# Side-chain substitutions in a minibinder against a bacterial heptosyltransferase

The target is a bacterial heptosyltransferase.

Target sequence: MNLLITRHDKIGDFVVTLPLFKAIKEQYPNTKITALVSKINYKFAKDIEFIDDVILYNTNDFPRTLQDIKSKNFDASISAYIDTQLGKILYKSGIKKRVAPATKLAQFYFNKRIRQRRSKALKTEWQYNLELAKAIFPEIKLDFSKPLLNIKEKKTKELFFILDLVVVVMET

Starting minibinder: PPKRRIRLIVELPPDDDGDAEDGEIDFYREDENGKREITIDQFFDIADALQSGKDEEYADARFVIVIRRRQ

Computed backbone of the complex, before any changes:
Amino acid sequence: MNLLITRHDKIGDFVVTLPLFKAIKEQYPNTKITALVSKINYKFAKDIEFIDDVILYNTNDFPRTLQDIKSKNFDASISAYIDTQLGKILYKSGIKKRVAPATKLAQFYFNKRIRQRRSKALKTEWQYNLELAKAIFPEIKLDFSKPLLNIKEKKTKELFFILDLVVVVMET
Amino acid sequence: PPKRRIRLIVELPPDDDGDAEDGEIDFYREDENGKREITIDQFFDIADALQSGKDEEYADARFVIVIRRRQ
């Protein structure tokens, strides 16, 4: 399976999405996972071992971004953050399964819209992101705390995860 | 002159649960000249123009976005 996961915004929000990438790769190791990221996250994303490939979301060159996505022939996409521009690009890319939260008008560019009520804050951001994966992987385990607890034995990755969680909290 | 009133309509399948095939969601524009079907790209182009307030064609328009299930 060839999967695109998009998070084209701020660095802290990309890091909160990392459990989604890791959970899919650990539970479905034959899935090729490509990240579509903003310029600020590009080099960071390329260094992450459970991300197989990275595409730059170039807001100044949509035809290039569209071409880069189309050339990879993705089977599905998961978008944790959506806007009209992203929706249009993914719709035109020919990806058959396009998963998104059912939260904005842009959702109507996607054909797998997931109602999550994130404003109620009943779950953590990474738990909401994992729910999106269920549209592609119905058997995925959404209670993923144990695999992340082993992060402390992989100090480089633990540091990234901890630092990015701290950055998100400290933005308030 | 009175402002034009534009309705942009998203019409979902009657059993929509978020899992609709491409082409199963219909988009319409309704104004003083009637209701007509539009493409998804036209829908978002019109919506963006209306929301920005910068498009001269829609400078005098009021609008609503209607999301509903098909009967």

All structures here are computed, and every statement about binding is a prediction drawn from them rather than a measurement.

## 1. F43M

For this binder, F43M is predicted to hinder binding. In the binder's helix, F43 rests against target L105, and methionine keeps that contact. Binder I40 gains a contact with target F108, but binder F44 loses target A106. A rigid ring probably supports this hydrophobic patch better than a flexible chain.

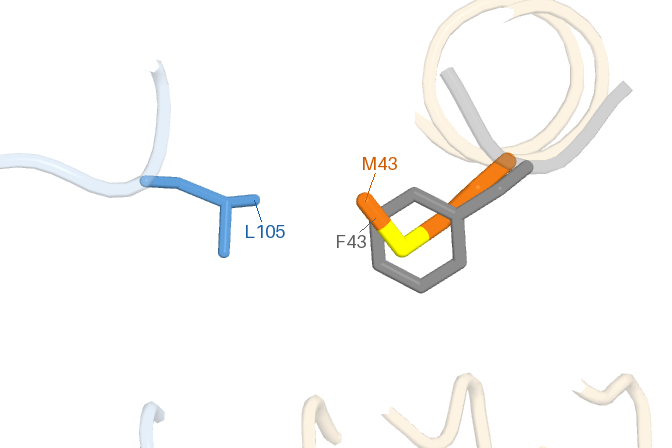
F43M beside target L105, with the old binder laid onto the new pose, the old side chain gray, the new one orange and target residues blue. Dashes in these pictures mark polar contacts in a single prediction; the text follows the consensus of the predictions, so the two can differ.

## 2. D22E

Predicted affinity is compromised by D22E. Loop residue D22 forms a salt bridge with target R98 and a hydrogen bond to target N111. Glutamate keeps the bridge and touches target Y91 but gives up the hydrogen bond, while binder D45 loses its salt bridge with target K88. The shorter acid seems better sized to serve both R98 and N111.

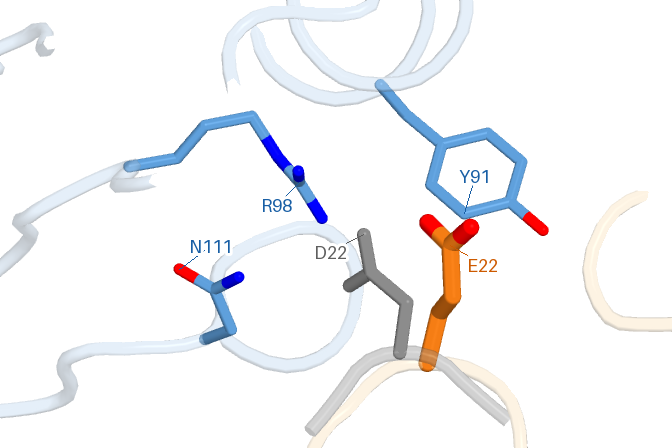
D22E with target Y91, R98 and N111.

## 3. D17N

The binder bearing D17N is expected to hold the target far worse than the best design so far. Loop residue D17 only grazes target R113, yet with asparagine no reliable pose emerges. Charge may matter near this basic surface, but so faint a contact does not explain the loss.

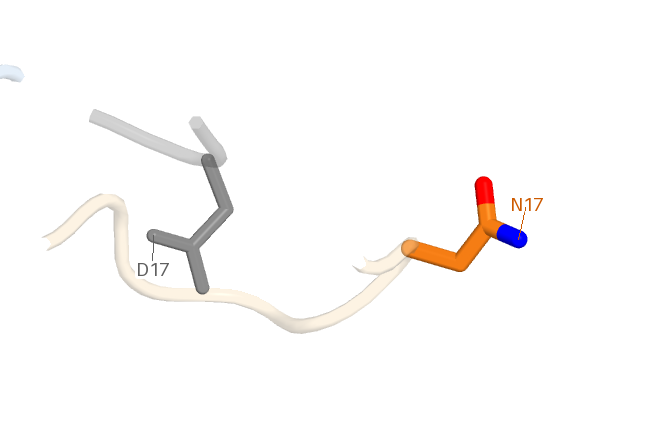
D17N laid onto the earlier design's pose, with no target residue close enough to draw.

## 4. I40V

The computed effect of I40V on binding is detrimental. Both side chains pack from the binder's helix against target Y91 and Y109, but with valine the pose shifts and binder F43 loses target L105. Isoleucine's extra carbon may help seat the helix.

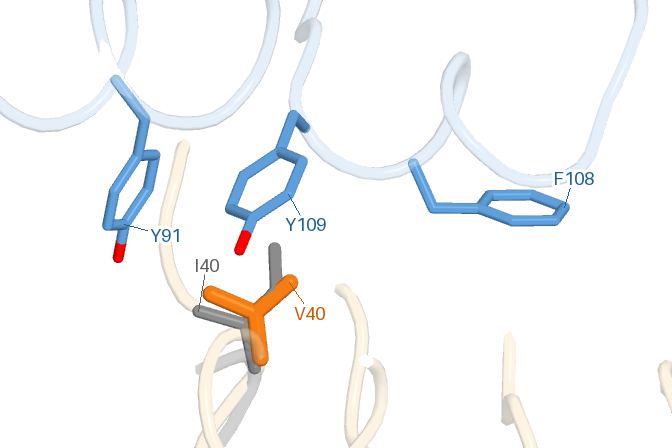
I40V with target Y91, F108 and Y109.

## 5. D19R

D19R is predicted to hinder binding. Loop residue D19 lies against target K112 and pairs with its charge. With arginine the pose moves: the residue forms a backbone hydrogen bond with target R115 and a salt bridge with target E131, but approaches the like charge of target K123. Binder D22, F43 and D45 lose their contacts with target N111, L105 and K88, respectively. The new pairings apparently cannot replace the old arrangement.

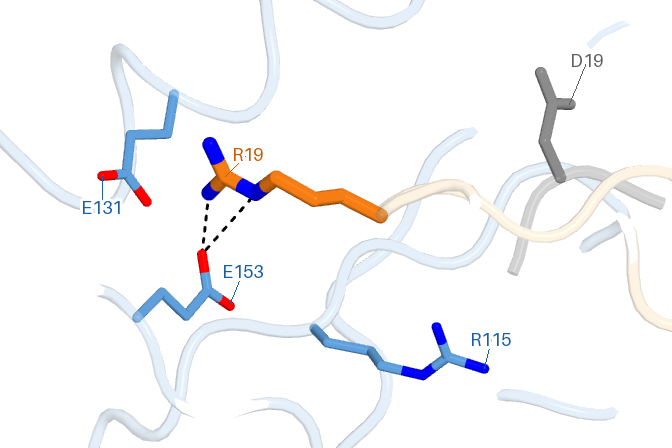
D19R with target R115, E131 and E153, the old binder laid onto the new pose.

## 6. D16Q

Modelled affinity falls with D16Q. The loop's salt bridge from D16 to target R113 disappears, and neutral glutamine merely brushes target R115. In the shifted pose, binder G18 trades its backbone bond with R113 for one to R115, which binder D19 also engages. Binder L12 loses target F108, and binder D22 its bridge to target R98. Aspartate seems to keep the loop in register.

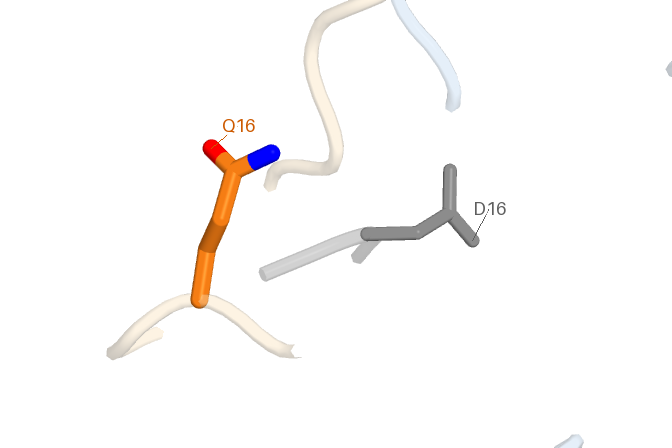
D16Q with the old binder laid onto the new pose and no target residue close enough to draw.

## 7. D48N

The binder carrying D48N is predicted to bind far more weakly than the best design so far. D48, in the helix, makes only marginal contact with target T84, yet the similarly sized amide leaves no dependable pose. The contacts do not account for this.

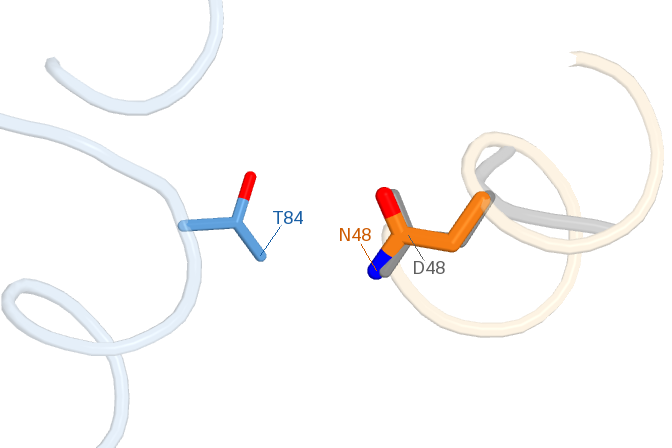
D48N laid onto the earlier design's pose, near target T84.

## 8. I6V

The predicted effect of I6V on binding is roughly neutral. Neither residue at this position in the binder's first strand touches the target consistently, which may explain the tolerance. The pose shifts and binder D45 loses its bridge to target K88, suggesting that this pair is dispensable. The substitution is not kept.

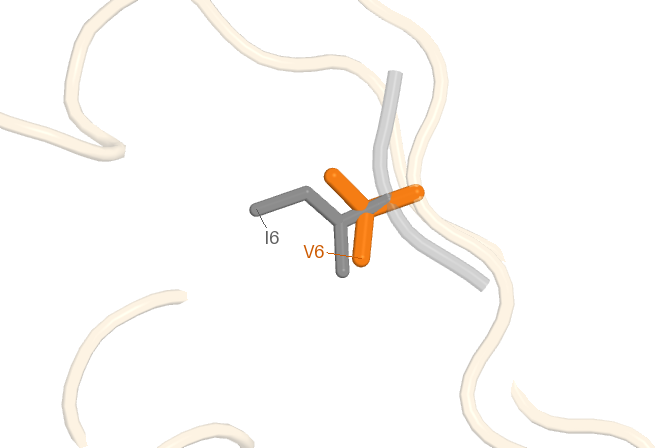
I6V, with no target residue close enough to draw.

## 9. F43V

For this binder, F43V is predicted to hinder binding severely. Phenylalanine reaches target L105, whereas valine yields no reliable pose. Valine is short and poorly suited to helices, which may be why it fares worse than methionine in replacing the ring.

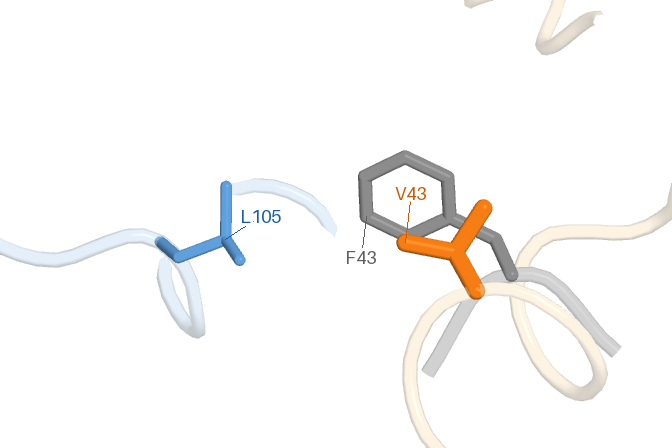
F43V laid onto the earlier design's pose, beside target L105.

## 10. D16Y

Computed affinity is compromised by D16Y. Tyrosine replaces the salt bridge to target R113 with packing and a hydrogen bond. Binder G18 adds a hydrogen bond to R113 and binder I25 meets target F108, but binder D22 loses target N111 and binder D45 loses target K88. The added contacts appear not to make up for a compact charge pair.

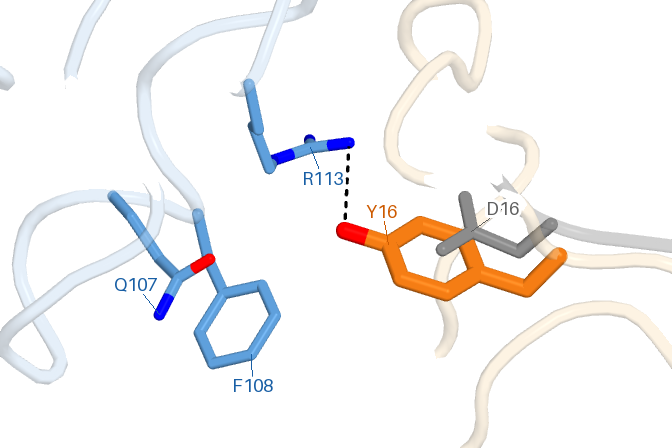
D16Y with target Q107, F108 and R113.

## 11. D19Q

The binder bearing D19Q is expected to attach far less well than the best design so far. Glutamine cannot form aspartate's salt bridge with target K112, and the model finds no settled pose. Together with D19R, this suggests that the position needs its negative charge.

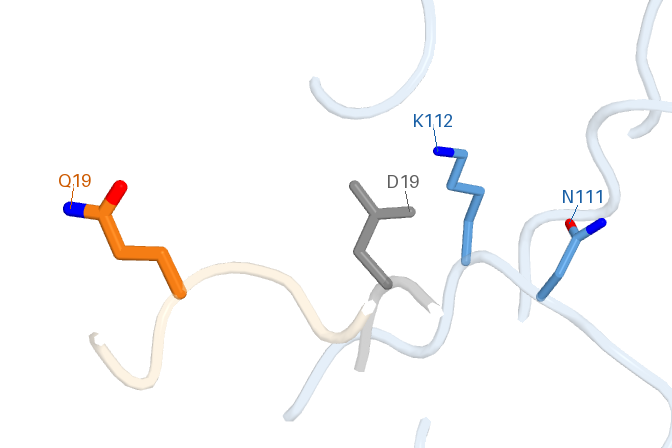
D19Q laid onto the earlier design's pose, with target N111 and K112.

## 12. F44Y

The modelled effect of F44Y on binding is strongly detrimental. From the helix, F44 nestles among target T84, L105, A106 and Y109. Tyrosine adds only a hydroxyl, yet no convincing pose remains. This largely nonpolar site probably lacks room or a partner for a polar group.

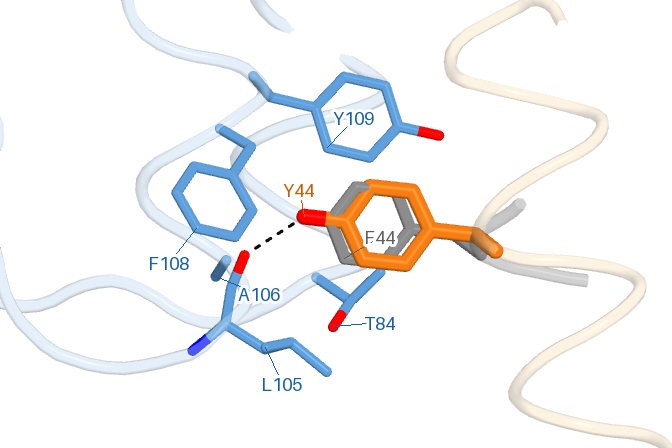
F44Y with target T84, L105, A106, F108 and Y109.

## 13. D16E

D16E is predicted to hinder binding greatly. Glutamate retains the charge that D16 offers target R113, but the complex has no reliable pose. Charge alone therefore seems insufficient, and aspartate's length or its influence on loop shape may matter too. Why glutamate fares worse than glutamine or tyrosine is unclear.

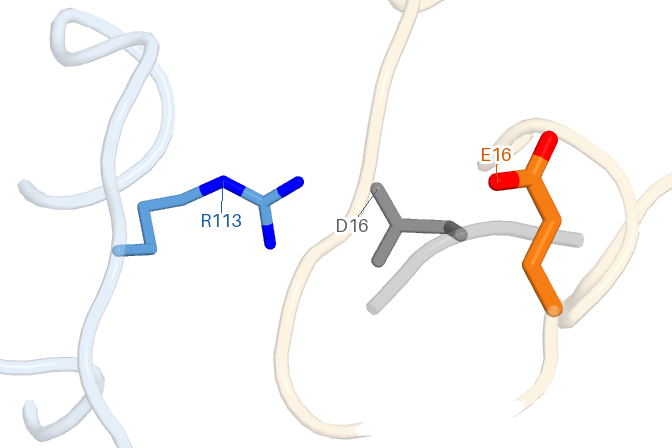
D16E laid onto the earlier design's pose, beside target R113.

## 14. D41L

Predicted affinity improves with D41L. In the helix, D41 forms a salt bridge with target K92 and a hydrogen bond to target Y109. Leucine surrenders both and packs against target K88 and Y91. A lysine's hydrocarbon stem and a tyrosine ring offer nonpolar surface, and covering it plausibly outweighs polar bonds that compete with water. This variant becomes the best design so far.

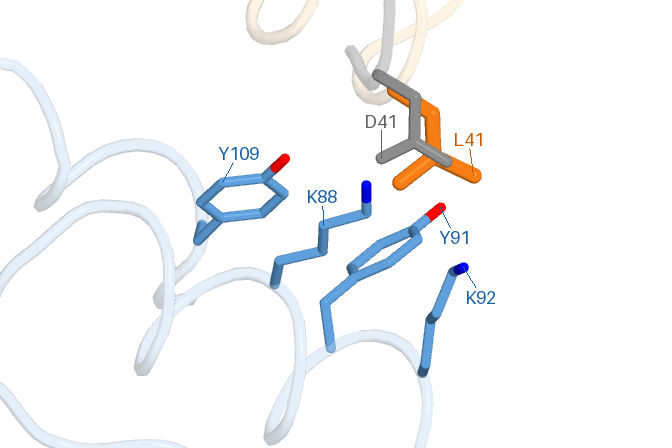
D41L with target K88, Y91, K92 and Y109.

## 15. F44H

With F44H added to D41L, the binder is expected to hold the target far worse than the best design so far. A smaller, polar ring replaces the one lodged among target T84, L105, A106 and Y109, and no dependable pose results. As with tyrosine, polarity seems unwelcome here.

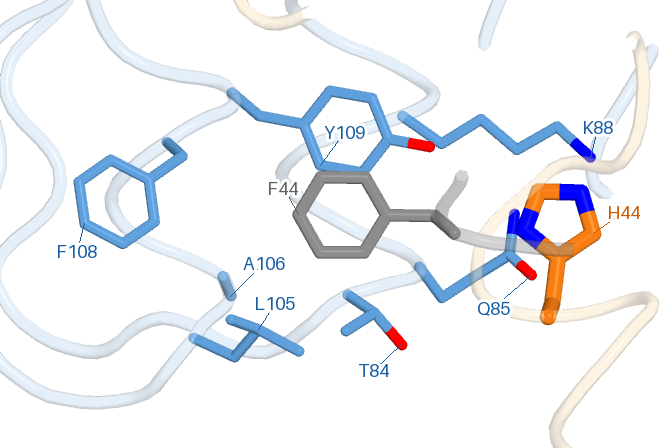
F44H laid onto the earlier design's pose, with target T84, Q85, K88, L105, A106, F108 and Y109.

## 16. A20T

The computed effect of A20T on binding, in the D41L background, is favorable. Loop residue A20 makes a backbone hydrogen bond with target N111. Threonine preserves it and adds a hydrogen bond to target R113, while binder D19 gains packing against target K112. The small hydroxyl-bearing side chain probably secures the loop without displacing it, and the substitution is kept.

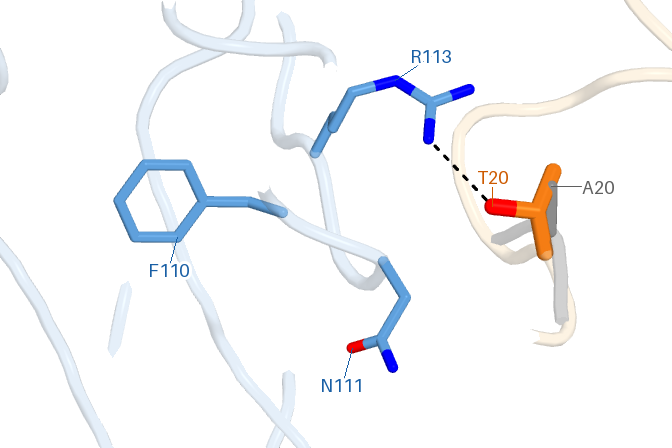
A20T with target F110, N111 and R113.

## What the target asks of a binder

The best design overall carries A20T/D41L. Its interface is modelled with confidence, and its predicted binding is far better than that of the starting design.

Final sequence: PPKRRIRLIVELPPDDDGDTEDGEIDFYREDENGKREITILQFFDIADALQSGKDEEYADARFVIVIRRRQ

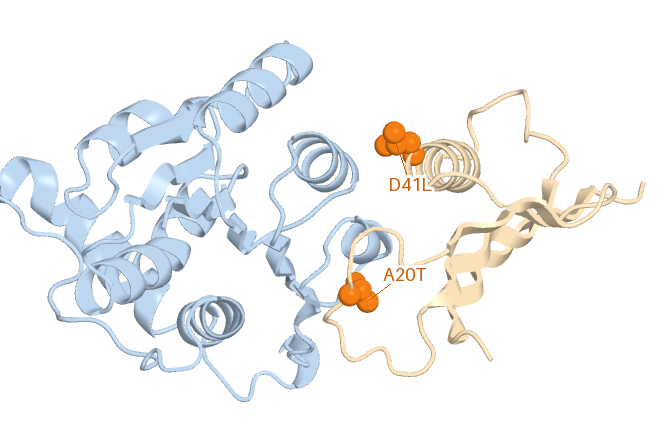
The final complex, with the target pale blue, the binder pale orange and the side chains that differ from the start as orange spheres.

The predictions favor a hydrophobic face on the binder's helix: phenylalanine at 44 among target T84, L105, A106 and Y109, phenylalanine at 43 against target L105, and isoleucine at 40 against target Y91 and Y109. Position 41 does better with leucine than aspartate, and in the final model it lies against target K88, K92 and Y109. Binder V10, L12, F27 and I67 surround target F108, and binder I65 meets target L105, although none of these five is varied here.

In the binder's loop, the predictions favor short polar side chains. Aspartates at 16, 19 and 22 pair with target R113, K112 and R98, respectively. Backbone hydrogen bonds join binder G18 to target R113 and binder T20 to target N111, and the threonine adds a bond to R113.

The models argue against polar rings at 44, smaller or more flexible side chains at 43, shortening I40, lengthening the acids at 16 and 22, and removing the negative charge at 16 or 19. They also favor keeping D17 and D48, even though those residues hardly meet the target.